# Minibinder variants against [ribosomal protein bS18]-alanine N-acetyltransferase

The target is [ribosomal protein bS18]-alanine N-acetyltransferase from Peptoniphilaceae.

Target sequence: MDNLSTREACTDDLEDIMRIEEESFTAPWSYDSWKRELENPLTYYEVLLYHDVIIGYVGAWLLGDQAHIGNVAIDGDFRGNGYGRYMMNHYLFAVYEKNIRAATLEVREDNVAAIALYESLGFELEGVRKNYYAHIKRDGLIYWKRW

Starting binder: RKVKVYDENDESLRERMDRAVEKVLSTIEKWRIEELDGMGEKLEEAADEEDVPERELFLRVMAVVSEKLGLDFEPFAERRGETAI

None of these binders has been made or assayed; all structures and binding effects are computed predictions.

## Round 1

Changing binder Leu36 to Phe and Met62 to Tyr leaves predicted affinity about the same, and the starting design remains the running best. Leu36 lies against target Leu42 and Leu63, whereas Phe36 meets Trp61. Tyr62 keeps the methionine's contact with target Trp61 but loses Leu63. The aromatic rings appear to redistribute hydrophobic packing without improving it.

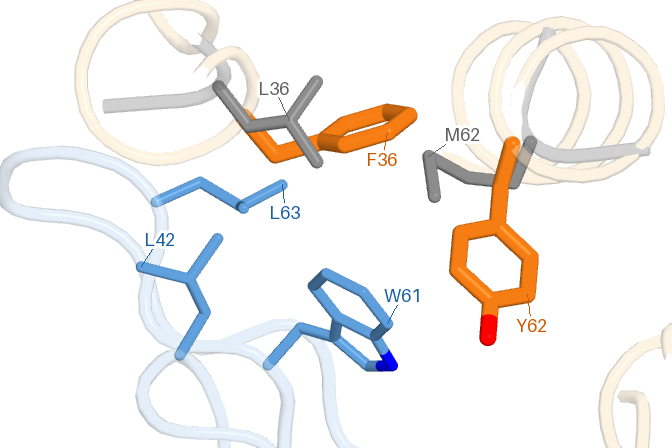
Leu36 to Phe and Met62 to Tyr near target Leu42, Trp61 and Leu63, with the old binder overlaid on the new pose (old side chains gray, new orange, target blue). Throughout, dashed lines are the polar contacts of just the one model drawn; the description keeps to bonds found in a majority of the models.

## Round 2

A variant with Leu36 to Ser, Phe58 to Tyr and Phe73 to Arg comes out behind in the prediction. Ser36 gives up target Leu42 and Leu63, and Arg73 gives up Trp61. Binder Tyr58 retains the phenylalanine's packing and adds a hydrogen bond to the target Leu63 backbone. Lost nonpolar contact may outweigh that bond.

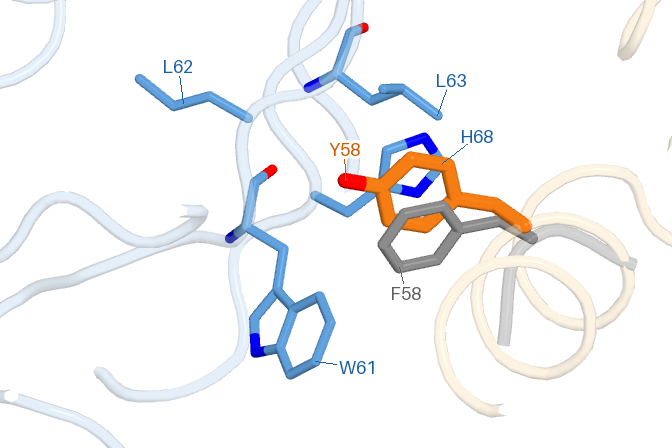
Phe58 to Tyr beside target Trp61, Leu62, Leu63 and His68.

## Round 3

Predicted affinity is far lower with Leu43 to Gln, in binder helix 2. The leucine only grazes target Leu63 and Gln66, and the variant cannot be placed reliably on the target. A polar side chain here may disturb the binder's own packing.

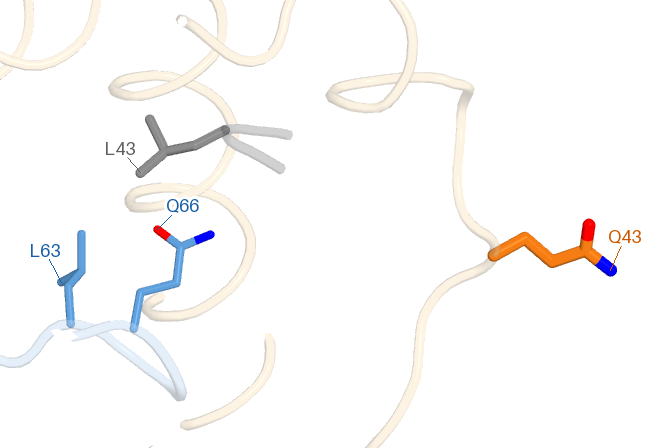
Leu43 to Gln near target Leu63 and Gln66, with the variant overlaid on the earlier pose.

## Round 4

Together, Phe58 to Gln, Asp72 to Ile and Ile85 to Tyr put the binder far behind in the prediction. Gln58 loses target Trp61, while Ile72 still touches target Arg36 but offers it no opposing charge. At the binder's C terminus, Tyr85 trades target Ile74 and Ala114 for Gly84 and Ala113, keeping Leu117. Any of the three changes could contribute.

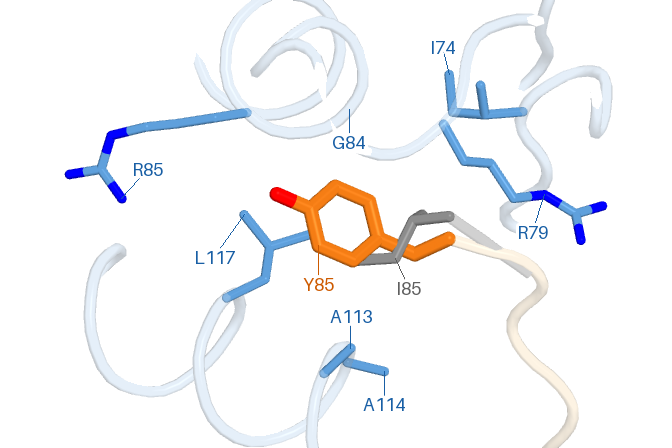
Ile85 to Tyr among target Ile74, Gly84, Ala113, Ala114 and Leu117.

## Round 5

Phe73 to Arg alone, in binder helix 4, comes out about level in the prediction and is not kept. Its contact with target Trp61 disappears, while the backbone of binder Arg80 gains a hydrogen bond to target Tyr133. The ring seems dispensable, which points to the other changes, or their combination with this one, as the cause in round 2.

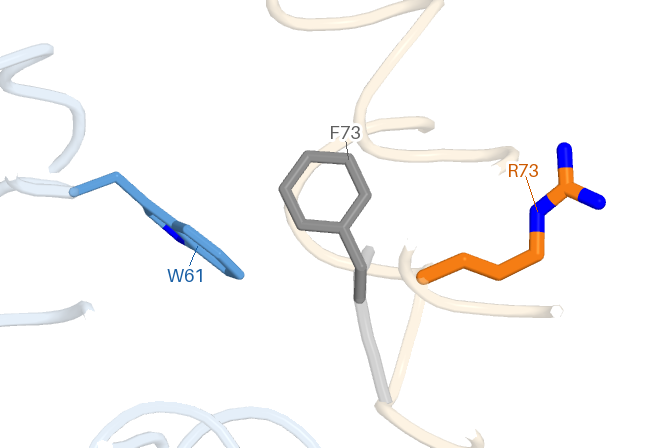
Phe73 to Arg beside target Trp61.

## Round 6

With Lys4 to Arg in the binder's strand, predicted affinity is higher, and this variant becomes the running best. Both residues form the same backbone hydrogen bonds with target Glu126 and Val128. Elsewhere, binder Arg79 gains a hydrogen bond to the target Ala27 backbone, but the local contacts do not explain the improvement.

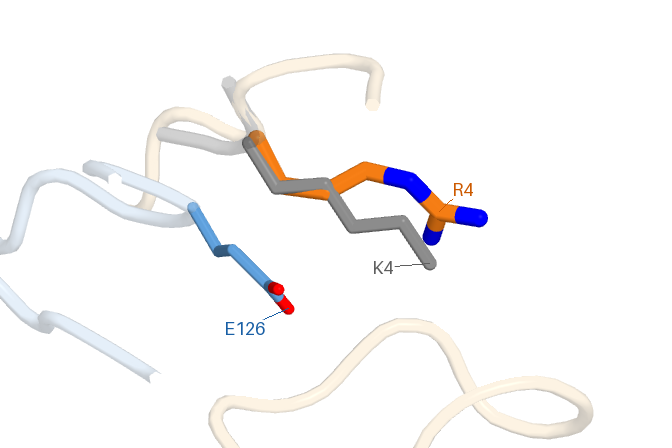
Lys4 to Arg beside target Glu126.

## Round 7

Changing binder Arg79 to Lys and Ala84 to Arg gives far lower predicted affinity. In the running best, binder Arg79 forms a salt bridge with target Glu21, rests against Phe25 and Trp29, and hydrogen bonds to Ala27 and Asn71. Lysine keeps the charge but none of these contacts, suggesting that the flat, branched guanidinium group matters. Binder Arg84 preserves the alanine's backbone bonds but brings a positive charge near the target's own Arg79, a possible second penalty.

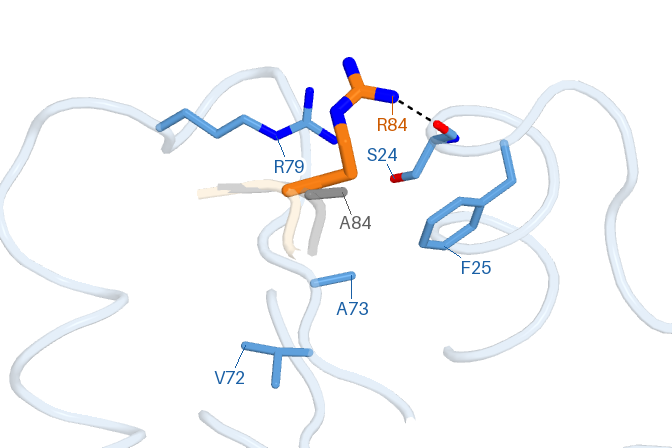
Ala84 to Arg among target Ser24, Phe25, Val72, Ala73 and Arg79.

## Round 8

Ala84 to Ile, in the binder's tail, leaves predicted affinity essentially unchanged and is not carried forward. Backbone bonds to target Val72 and Ile74 persist, as does contact with Phe25, while other packing shifts from target Ala73 to Ser24 and Arg79. The position tolerates some bulk, so size alone is a less likely explanation for round 7.

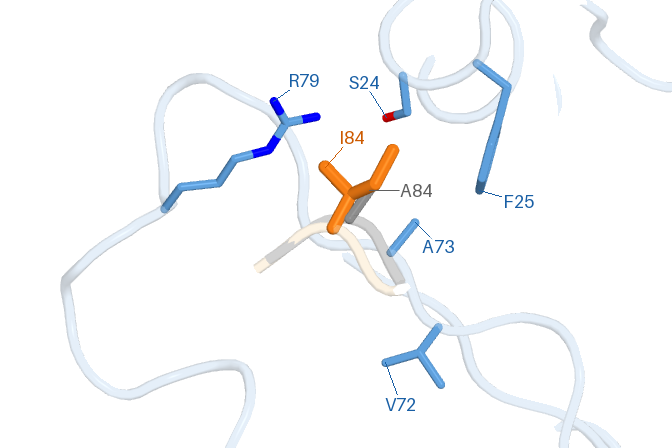
Ala84 to Ile among target Ser24, Phe25, Val72, Ala73 and Arg79.

## Round 9

The binder comes out behind in the prediction with Leu36 to Arg, Arg79 to Met and Ile85 to Val. Its new Arg36 still reaches target Leu42 and Leu63, but Met79 makes no lasting contact, and the shorter Val85 loses target Ile74. Removing the polar network at binder position 79 is a plausible cause, though it is not isolated here.

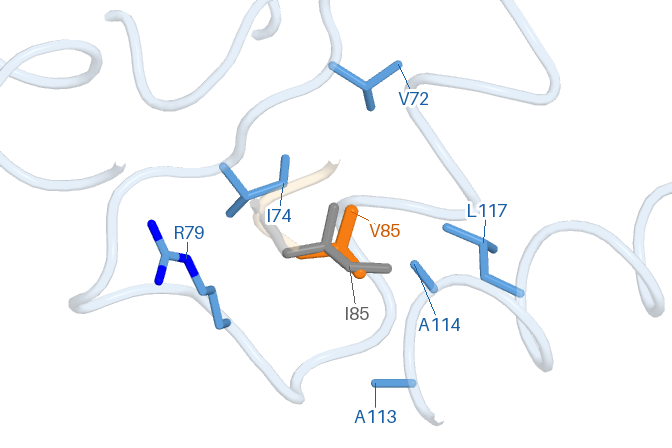
Ile85 to Val near target Ile74, Ala114 and Leu117.

## Round 10

On its own, binder Arg79 to Asn lowers predicted affinity. Asparagine retains the hydrogen bond to target Ala27 and contact with Trp29, but loses Glu21, Phe25 and Asn71. Read alongside the lysine and methionine variants, this suggests that the site favors arginine's combination of reach, charge and hydrogen bonding.

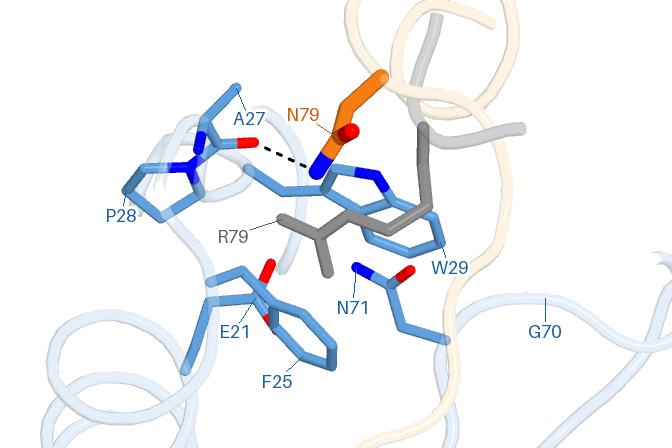
Binder Arg79 to Asn among target Glu21, Phe25, Ala27, Trp29 and Asn71.

## Round 11

Pairing Glu56 to Arg with Gly81 to Ser leaves the binder far behind in the prediction. The charge reversal in helix 3 replaces a salt bridge to target Arg129 with likely repulsion. Binder Ser81 presses against target Gly70, which the glycine only brushes, and may restrict the loop's shape. The two effects cannot be separated.

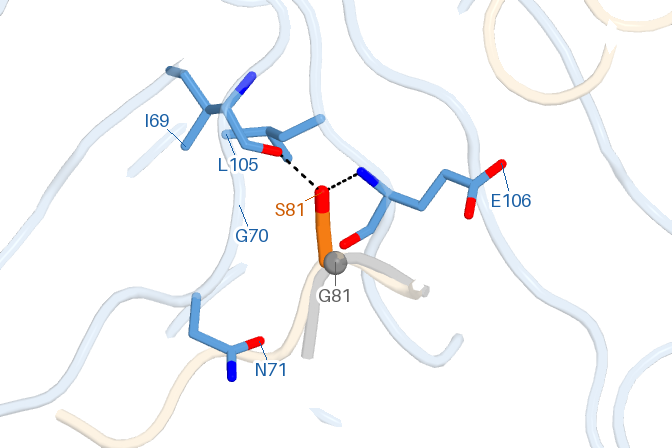
Gly81 to Ser near target Ile69, Gly70, Asn71, Leu105 and Glu106.

## Round 12

Pairing Glu54 to Thr with Glu82 to Gln puts the binder ahead in the prediction, and both join Arg4 in the running best. Thr54 stays against target Trp144 but drops the hydrogen bond to Gln66, which binder Glu44 now supplies. Gln82 touches target Phe25 as the glutamate does. Removing negative charge may help, but the contacts single out neither change.

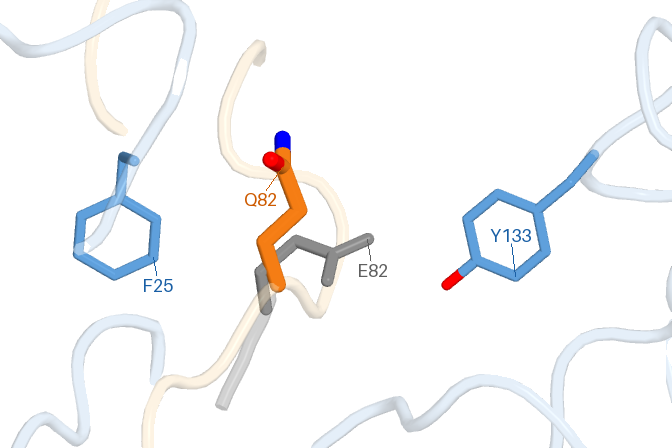
Glu82 to Gln beside target Phe25 and Tyr133.

## Round 13

With Phe58 to Leu, Arg80 to Met and Thr83 to Arg, the binder's predicted affinity is far lower. Leu58 no longer reaches target Trp61. Met80 exchanges hydrogen bonds with target Tyr132 and Tyr133 for contact with Gly70. Arg83 loses the threonine's packing against target Val72 and its hydrogen bond to Asn111, perhaps because a long side chain fits poorly there. The cost may be shared.

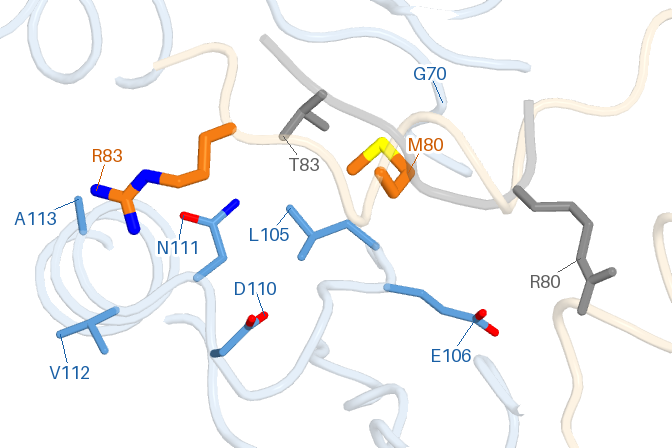
Arg80 to Met and Thr83 to Arg near target Gly70, Glu106 and Asn111, with the old binder overlaid on the new pose.

## Round 14

Leu71 to Val, in the loop before binder helix 4, comes out behind in the prediction. Leucine spans target Pro41, Leu42 and Trp61; valine keeps only Trp61 of these and picks up Asn40. The shorter side chain probably covers this hydrophobic patch less well.

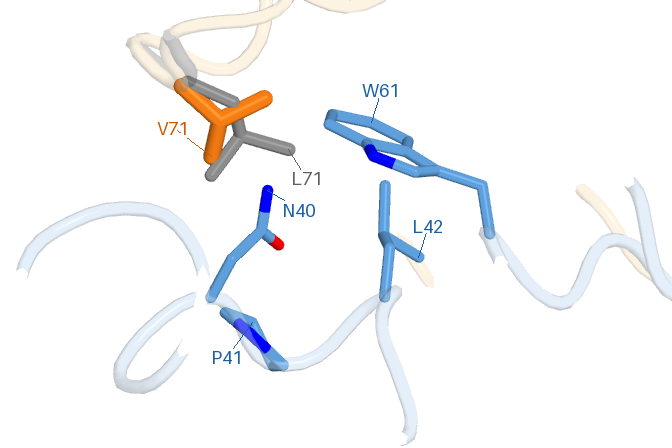
Leu71 to Val among target Asn40, Pro41, Leu42 and Trp61.

## Round 15

Predicted affinity is lower after changing binder Val3 to Asn and Phe76 to Gln. Asn3 makes a backbone hydrogen bond to target Glu126 in place of the valine's packing along Leu125, Glu126 and Gly127. Phe76 nestles among target Trp29, Trp61, Ile69 and Gly70, whereas Gln76 merely skims Ala27. Both polar replacements give up packing, and either could account for the decline.

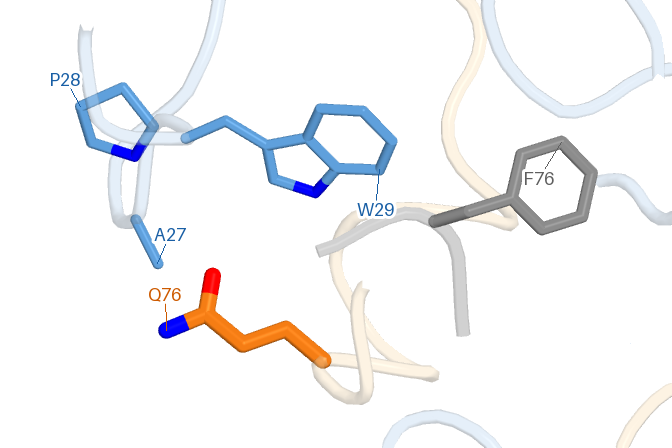
Phe76 to Gln near target Ala27, Pro28 and Trp29, with the old binder overlaid on the new pose.

## Round 16

A binder carrying Arg1 to Lys and Arg79 to Asn falls behind in the prediction. Lys1 loses the salt bridge to target Glu126. Asn79 loses the one to target Glu21 and has only marginal contact with Ala27, Trp29 and Asn71. Given round 10, the asparagine may be enough to explain the result.

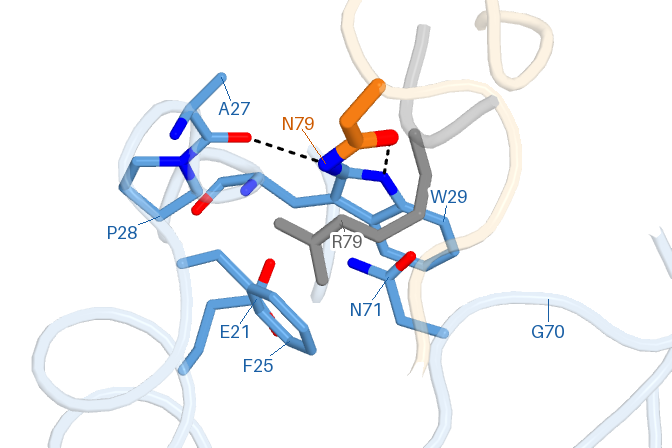
Binder Arg79 to Asn near target Glu21, Phe25, Ala27, Trp29 and Asn71.

## Round 17

Arg80 to Glu, in the binder's tail, gives lower predicted affinity. Arginine hydrogen bonds to target Tyr132 and, through its backbone, Tyr133; glutamate instead engages Arg108 and His135. Binder Pro75 also loses its hold on target Trp29. The charge reversal seems to shift this segment at a cost the new bonds do not repay.

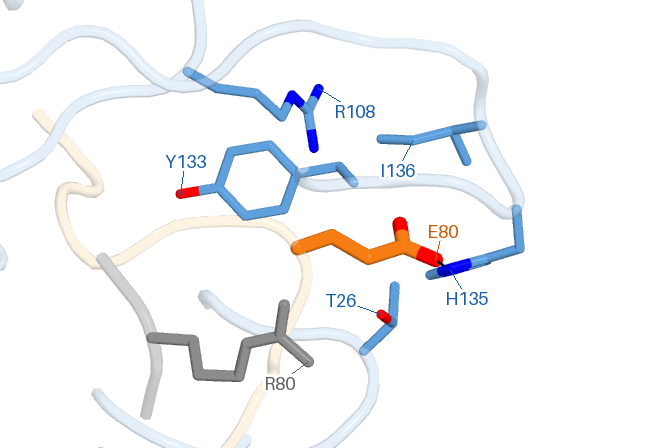
Arg80 to Glu near target Arg108, Tyr133 and His135, with the old binder overlaid on the new pose.

## Round 18

Combining Tyr6 to Phe, Ile33 to Leu and Leu59 to Tyr gives the binder higher predicted affinity, and all three are kept. Phe6 preserves the backbone bonds to target Val128 and Lys130 but no longer touches Arg129. Leu33 adds target Leu42 to the isoleucine's contact with Pro41. Tyr59 just reaches target Glu106, where leucine has no persistent contact. Better hydrophobic coverage may contribute, as may repacking of binder Arg55 against target Thr104, Leu105 and Ile142, but no single change can be credited.

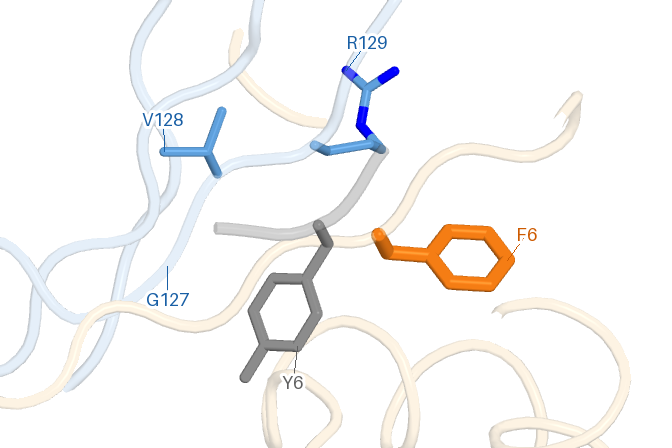
Tyr6 to Phe beside target Gly127, Val128 and Arg129.

## The resulting design and what the target favors

The round 18 variant is the best overall, with far higher predicted affinity than the start. It carries Lys4 to Arg, Tyr6 to Phe, Ile33 to Leu, Glu54 to Thr, Leu59 to Tyr and Glu82 to Gln.

Final binder: RKVRVFDENDESLRERMDRAVEKVLSTIEKWRLEELDGMGEKLEEAADEEDVPTRELFYRVMAVVSEKLGLDFEPFAERRGQTAI

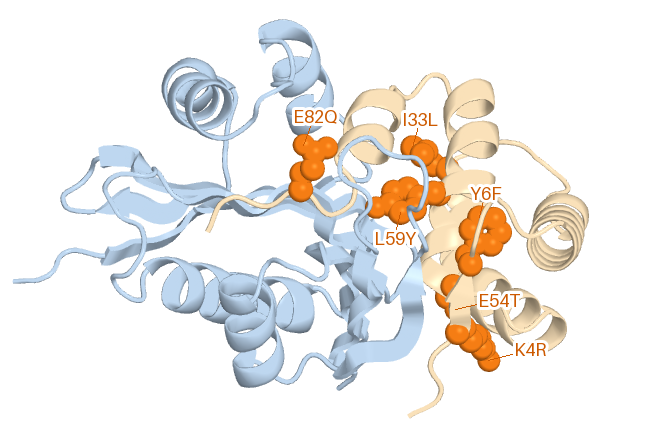
The whole final complex, with the target pale blue, the binder pale orange and side chains that differ from the start as orange spheres.

The predictions favor a binder held by backbone pairing at both ends: positions 4 and 6 with target Glu126, Val128 and Lys130, and position 84, as Ala or Ile, with target Val72 and Ile74. They also favor nonpolar side chains over the target's Pro41, Leu42, Trp61 and Leu63 patch, supplied by binder Leu33, Leu36, Met39, Phe58, Met62 and Leu71. Combined changes suggest keeping aromatic rings at binder positions 58 and 76, a small polar residue at 83 and isoleucine at 85.

Among charged positions, the predictions favor arginine at binder 79, facing target Glu21, and arginine over glutamate at 80. The final model also pairs binder Glu44 and Asp72 with target Arg146 and Arg36, respectively, while binder Arg55 hydrogen bonds to the target backbone.

The predictions argue against shortening binder Leu71 or replacing Leu43 with a polar residue such as glutamine. Less directly, they disfavor positive charge at binder positions 56 and 84, each of which faces a target arginine.